The target is a YciI family protein from Roseobacteraceae: MKFVILFEDAPDADPDTRKTHMTRHLDFLERHSDKIEAAGPLSDTARLGRDGMWIVEADAEEDVDRLVQEDPFWPTGLRKSYAIIKWTQVYAAGSRLIAPS

The starting binder is an antibody Fv: VH: QVQLVESGGGVVRPGRSLRLSCAASGFKLSYDNMNWVRQAPGKGLEWVALINKGGSNKYYRDSVKGRFTISRDDSKNTLYLQMNSLRTEDTAVYYCARLKERLVYVKSPYDDSEVWGLGTTVTVSS VL: DIVMTQSPLSLSVTPGEPASISCRSSQSVLQLLGFSYLDWYLQKPGHSPQLLIYLASKRDSGVPDRFSGSGSGTEYTLKISRVEAEDVGVYYCMQIGLDSDTFGQGTKLEIK

Here is the predicted structure of the unmutated complex.
Amino acid sequence: MKFVILFEDAPDADPDTRKTHMTRHLDFLERHSDKIEAAGPLSDTARLGRDGMWIVEADAEEDVDRLVQEDPFWPTGLRKSYAIIKWTQVYAAGSRLIAPS
Amino acid sequence: QVQLVESGGGVVRPGRSLRLSCAASGFKLSYDNMNWVRQAPGKGLEWVALINKGGSNKYYRDSVKGRFTISRDDSKNTLYLQMNSLRTEDTAVYYCARLKERLVYVKSPYDDSEVWGLGTTVTVSS
Amino acid sequence: DIVMTQSPLSLSVTPGEPASISCRSSQSVLQLLGFSYLDWYLQKPGHSPQLLIYLASKRDSGVPDRFSGSGSGTEYTLKISRVEAEDVGVYYCMQIGLDSDTFGQGTKLEIK
């Protein structure tokens, strides 16, 4: 099952905290590449205010919760919140993943 | 304890200005989008304006665009509404509010409850 | 701005009986990720508004399960399965849009 995770950053997060933990964060993403398919920052999300996104393969929301909270960024307070959204992928890597019925 | 307290209401004549303040306590205003909502005497609720966290985006109901300005001073934990060119139809109780996050399955170590103030009264009359 | 129209505007209910309030929008309410951005509020006499339902069907924390919301597109309904004396007040729907929000005109609920 695929999920989109939308992160909201804390507005007063110290930039040095992100810099200090970035290498460990990237190493974490690589160690979990079997589950974390893509990750990156978002910009210009207007009043919805989301600053980052992951695409994750997992069995349930609870598995995604554990994965997010294992990220070195999480205990630093860098993230104000995250939302977990089920995603049905219908097209990827230049191919349709479903057929018209 | 999370609280919002409005002030700056009063009685003014049409065409005049008022500035409303909303003081937040028990949470960091900088973390949240903030709203003004008004209610005319004996009438329903009317959304007025929203400012996002950080203050880079501001949104207004059509009837107040160009006359009202929402702003925030996060160092003072205070939200503002500058009301210019006031009209009799602007007469209302004005509430400030932190609305609940509207995405599902949201996890946060911070309080995300919906909070409303008690309101401040603005009367615009000749 | 989107116009939200509630029906009825006033409702008188015997305690223990059901109540139903509808809300119609002038255009489709914002839908993101399969959820409609439509809320229900109760304003009790002399109080600030209180959130009951968000995303059309989700109850806020502490809201009794006798309150339920449903609908999509331009048509939404709040139901109270058994009205109690504490439910008296004015009910509002509110749509949340990308650049503006709009309340309905309100429905006053009274006990017979």

Binder residues are marked HC (heavy chain) or LC (light chain), and unmarked residues belong to the target. Numbering runs sequentially along each chain. The site takes in strand residues around E8 and K80 to I85, loop residues A10 to D12 and A46 to R50, and helical E61, D65 and W74. All structures and outcomes are computed, with a predicted interface score rather than an experiment deciding each comparison. Each design mutates the best so far, the incumbent.

What happens when HC Y110D in CDR-H3 is paired with LC L33F in CDR-L1? Predicted affinity falls. Originally the tyrosine rests against K80 and the leucine against I85. The mutant cannot be placed reliably on the target, so its contacts offer no explanation.

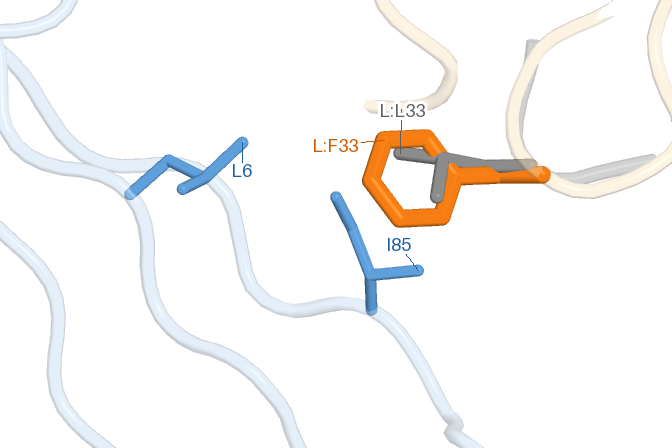
LC L33F is shown near target L6 and I85, with the old side chain gray, the new one orange and target residues blue. Only one of the repeated predictions is pictured each time, with dashes for its possible hydrogen bonds; the discussion ignores those that don't recur across predictions.

How does LC I96W in CDR-L3 fare? Predicted affinity rises sharply, and this design becomes the incumbent. Isoleucine only grazes R47, whereas tryptophan lies against both R47 and L48. Its broad ring probably suits the arginine's flat, charged end and the neighboring hydrophobic side chain. LC L98 also reaches L48, while HC Y59 leaves R47.

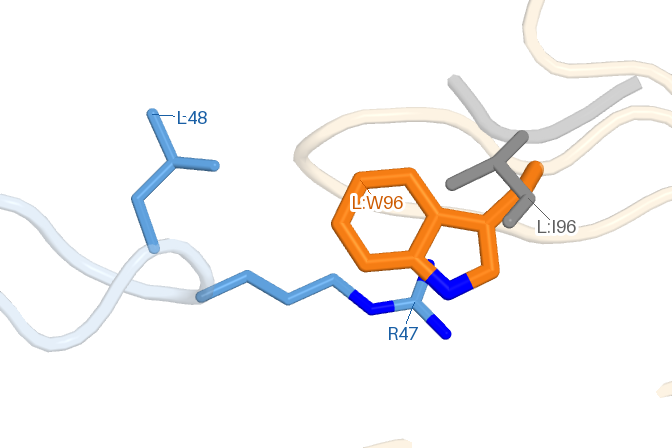
LC I96W is shown with target R47 and L48.

What does HC Y31G do in CDR-H1? The score is essentially unchanged, and the incumbent stays. Glycine gives up the tyrosine's packing against A10, P11, D12 and K80 but keeps the backbone hydrogen bond to K80. Despite its many neighbors, the ring appears dispensable.

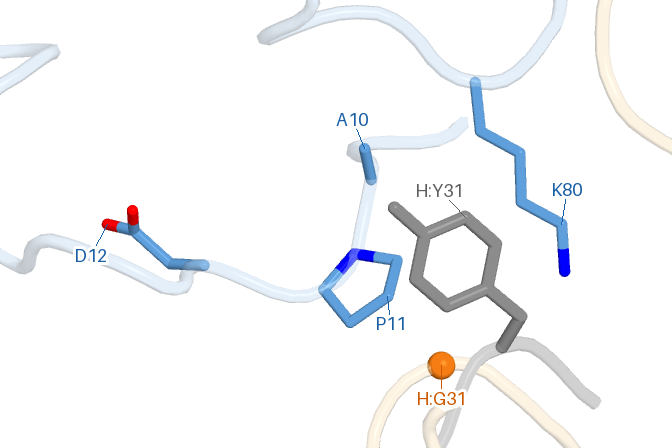
HC Y31G is shown with target A10, P11, D12 and K80.

How does the target respond to LC W96R? This design is inferior by the score. Arginine still lies against R47 but loses L48 and brings like charges together, a likely penalty. Salt bridges from HC K53 to D51 and from HC K107 to E61 also disappear.

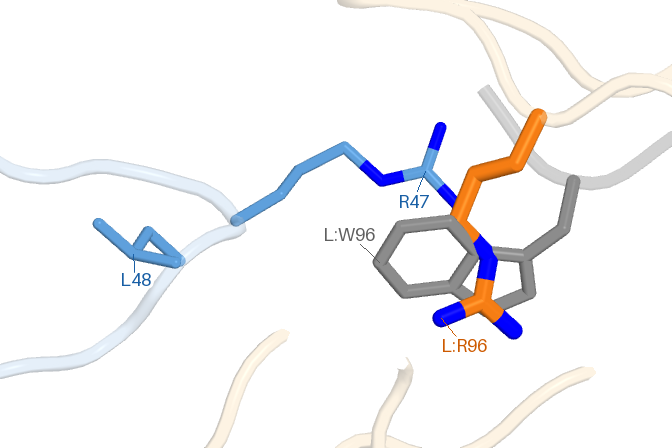
LC W96R is shown with target R47 and L48.

What about LC W96V? Predicted affinity falls steeply. Like the original isoleucine, valine scarcely reaches R47 and misses L48. Hydrophobic character alone seems insufficient here without the reach of a large ring.

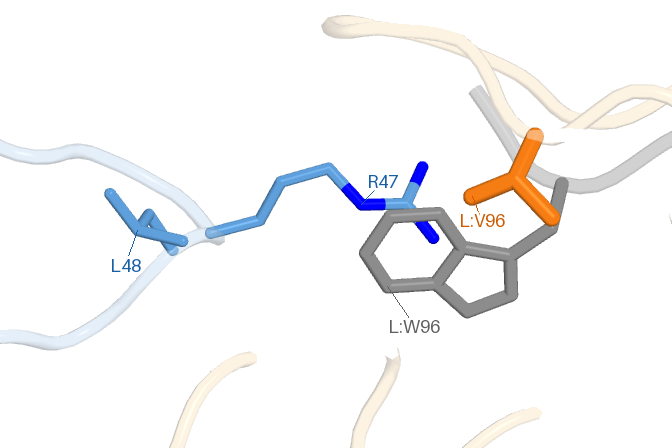
LC W96V is shown with target R47 and L48.

What comes of combining HC Y31Q with HC K53H in CDR-H2? The pair is predicted to destabilize the complex greatly. Glutamine retains the A10 contact and the backbone bond to K80. Histidine hydrogen bonds to D51 and the G49 backbone but lacks the lysine's salt bridges to E8 and D51. Since glycine is tolerated at HC 31, losing the positive charge is the likelier cause, though it is not tested alone.

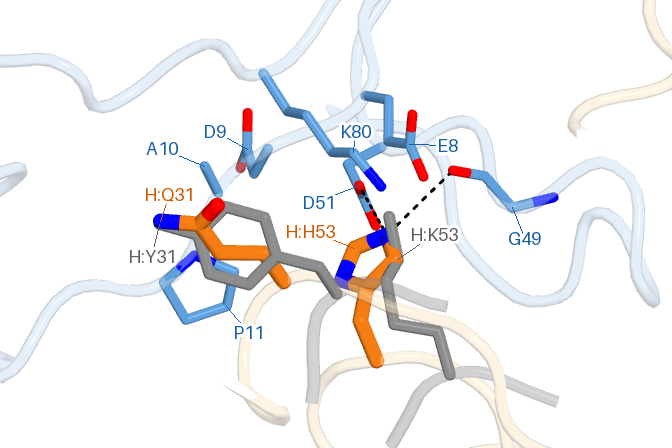
HC K53H and HC Y31Q are shown with target E8, D9, A10, P11, G49, D51 and K80.

Where do HC D32Q in CDR-H1 and LC L33Y lead? The result is far inferior by the score. Neutral glutamine gives up the aspartate's salt bridge to K80, while tyrosine meets I85 as leucine does. The lost charge, the added bulk or both may be responsible.

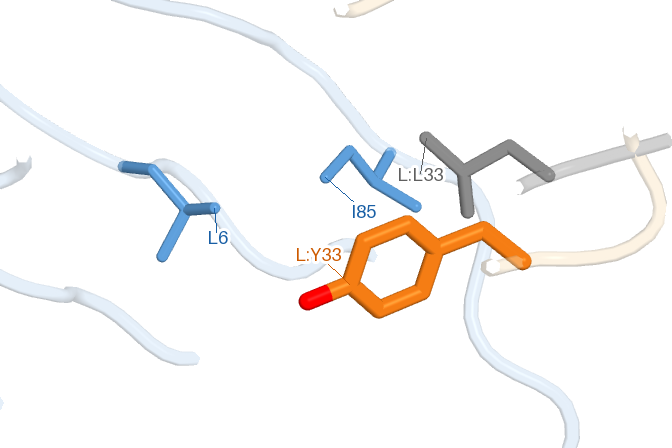
LC L33Y is shown near target L6 and I85.

What if HC N33D in CDR-H1 accompanies HC K107L in CDR-H3? Predicted affinity falls a long way. Aspartate loses the asparagine's hydrogen bond to the R47 backbone and forms no salt bridge in return. Leucine preserves backbone pairing and packing with Y82 but cannot replace the lysine's salt bridges to E61 and D65. Either loss could matter.

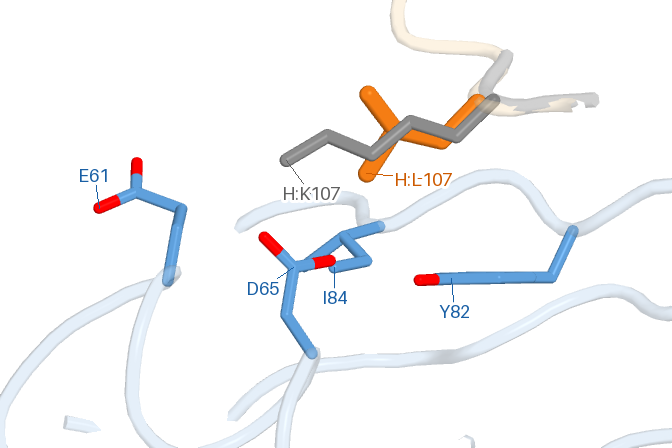
HC K107L is shown with target E61, D65, Y82 and I84.

How does HC Y105N in CDR-H3 compare? It is superior by the score and joins LC W96 in the incumbent. Asparagine keeps the backbone pairing with I84 and adds hydrogen bonds to E61 and the I84 backbone. A short amide seems well matched to the polar groups along this strand's edge.

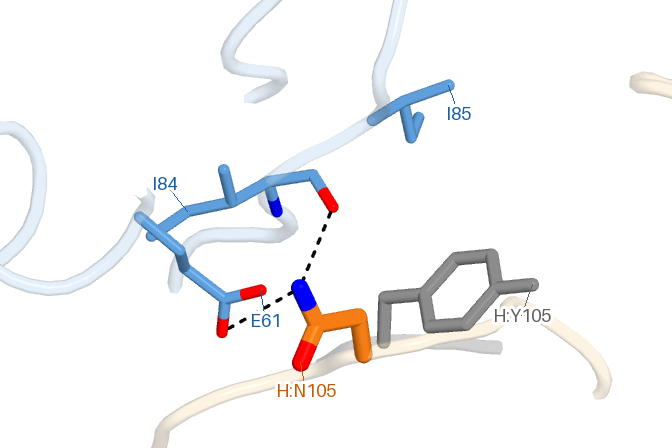
HC Y105N is shown with target E61, I84 and I85.

What follows from HC N105W together with HC Y110D? They are predicted to destabilize the complex severely. Tryptophan keeps the backbone pairing and touches I85, but the asparagine's side-chain hydrogen bonds are gone. Aspartate loses the tyrosine's contact with K80. The two effects cannot be separated here.

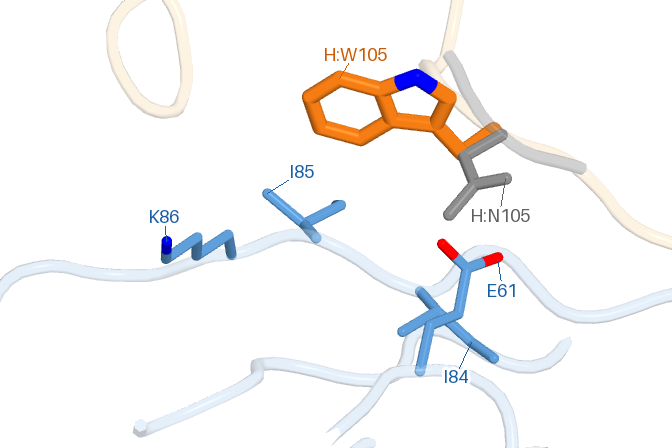
HC N105W is shown with target E61, I84, I85 and K86.

What do HC L99E and HC K107R, both in CDR-H3, do together? Predicted affinity rises, and both pass into the incumbent. Where leucine hardly meets R47, glutamate forms a salt bridge. Arginine keeps the lysine's contacts with E61, D65 and Y82, and HC V106 now rests on A83. The new charge pair is a plausible reason, but neither mutation is tested alone.

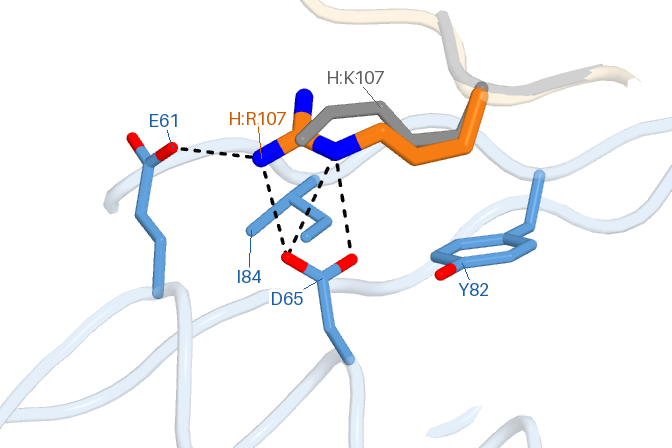
HC K107R is shown with target E61, D65, Y82 and I84.

How does a design with HC N33S and HC Y110N rank? It is much inferior by the score. Neither new residue holds a lasting contact, so the bond to the R47 backbone and the packing against K80 both vanish. HC S108 and HC P109 also lose their packing against S81 and W74, suggesting a wider loosening of CDR-H3.

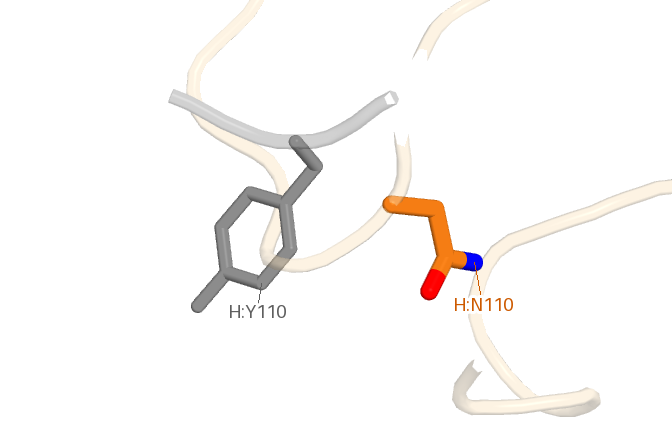
HC Y110N is shown with the old binder overlaid on the new pose and no target residue near enough to draw.

What is the effect of HC S108E in CDR-H3? Predicted affinity falls sharply. Serine hydrogen bonds to the K80 backbone and sits against S81, whereas glutamate finds no stable partner. The backbone pairing of HC N105 shifts from I84 to Y82, so the longer, charged side chain may push the loop out of register.

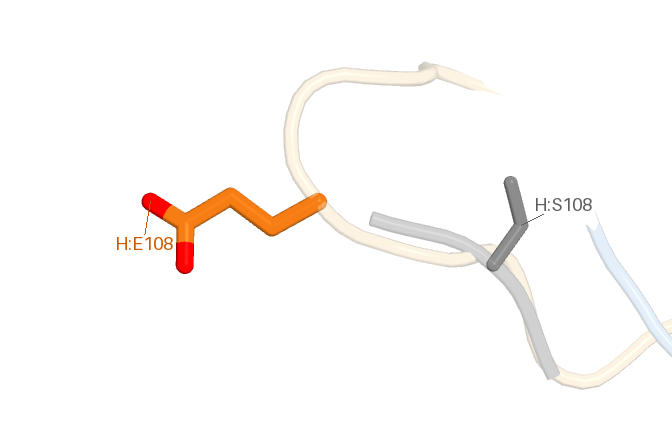
HC S108E is shown with the old binder overlaid on the new pose and no target residue within drawing range.

What changes with HC D32W plus HC L50E in CDR-H2? Predicted affinity holds about level, and the incumbent remains. Tryptophan trades the salt bridge with K80 for packing, while glutamate trades packing against R47 for a salt bridge. The exchanges may offset each other, or each may matter little.

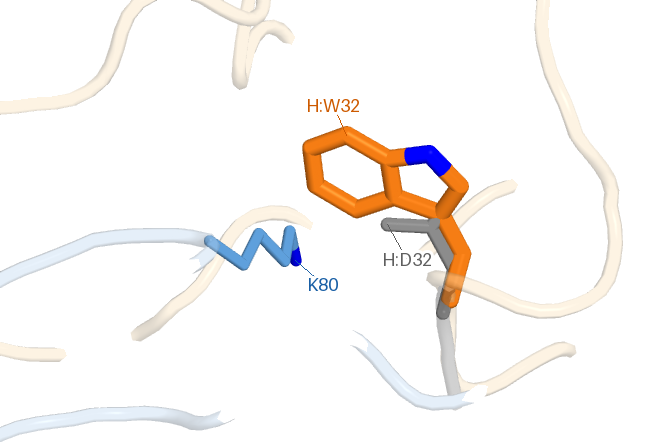
HC D32W is shown with target K80.

How do HC R107P and HC Y110E fare? They are predicted to destabilize the complex markedly. Proline has neither the charge to pair with E61 and D65 nor a backbone NH to offer Y82, and all those contacts go. Glutamate loses the tyrosine's hold on K80, and HC N105 again shifts to Y82. Both mutations may contribute.

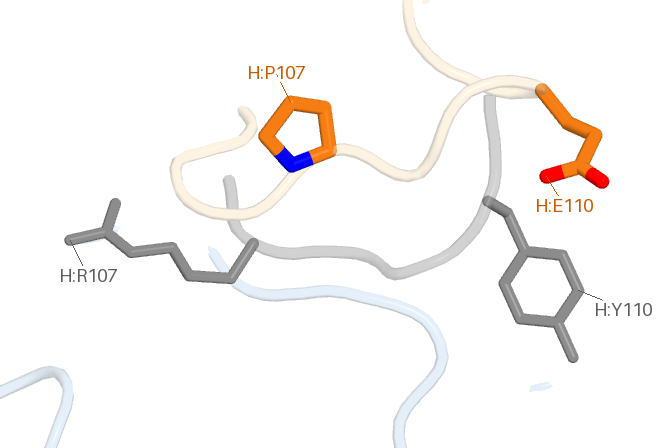
HC R107P and HC Y110E are shown with the old binder overlaid on the new pose and no target residue close enough to draw.

What results from HC S108Q with HC Y110D? The design is inferior by the score. Glutamine leaves S81 but lies against W74 and K80 and bonds to the R79 and K80 backbones. Aspartate has no lasting partner, and HC N105 loses its pairing with I84. The new contacts apparently do not cover the losses.

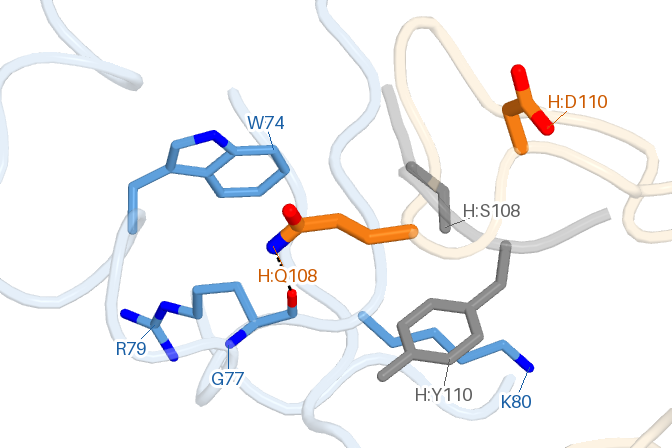
HC S108Q and HC Y110D are shown with target W74, G77, R79 and K80, the old binder overlaid on the new pose.

What does HC Y110D do alone? Predicted affinity falls heavily. Aspartate might be expected to attract K80, yet it makes no steady contact, and HC K53 also loses its salt bridge to E8. The tyrosine ring probably supports the pose by lying along the lysine's hydrocarbon stem.

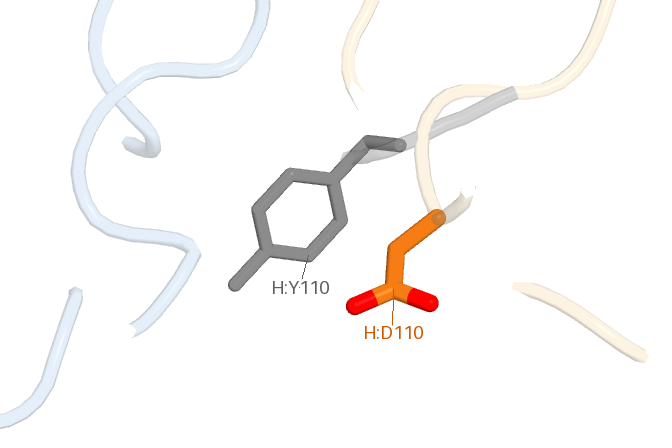
HC Y110D is shown with the old binder overlaid on the new pose and no target residue near enough to draw.

The best design overall carries LC I96W, HC Y105N, HC L99E and HC K107R. It is far superior to the start by the score, and its interface is confidently predicted.

Its sequence is: VH: QVQLVESGGGVVRPGRSLRLSCAASGFKLSYDNMNWVRQAPGKGLEWVALINKGGSNKYYRDSVKGRFTISRDDSKNTLYLQMNSLRTEDTAVYYCAREKERLVNVRSPYDDSEVWGLGTTVTVSS VL: DIVMTQSPLSLSVTPGEPASISCRSSQSVLQLLGFSYLDWYLQKPGHSPQLLIYLASKRDSGVPDRFSGSGSGTEYTLKISRVEAEDVGVYYCMQWGLDSDTFGQGTKLEIK

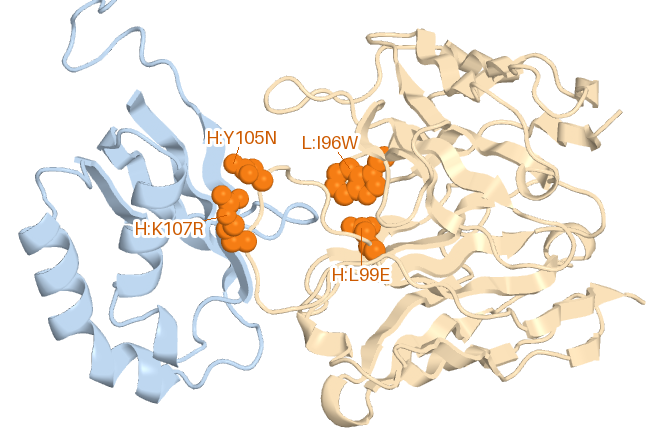
The whole final complex is shown with the target pale blue, the binder pale orange and side chains that differ from the start as orange spheres.

The predictions favor a binder that surrounds target R47 and L48 while pairing CDR-H3 with the strand bearing Y82 and I84. Single mutations give the clearest support for tryptophan at LC 96, a short amide at HC 105, a small serine at HC 108 and tyrosine at HC 110. Paired mutations suggest, less firmly, an acid at HC 99 facing R47, a positive charge at HC 53 facing E8, and another at HC 107 facing E61 and D65. HC 31 can do without its ring.

The predictions argue against smaller aliphatic residues or arginine at LC 96, glutamate at HC 108 and aspartate at HC 110. They also counsel caution with any mutation that removes the positive charge at HC 53 or HC 107, or disturbs the backbone pairing of CDR-H3 with the target.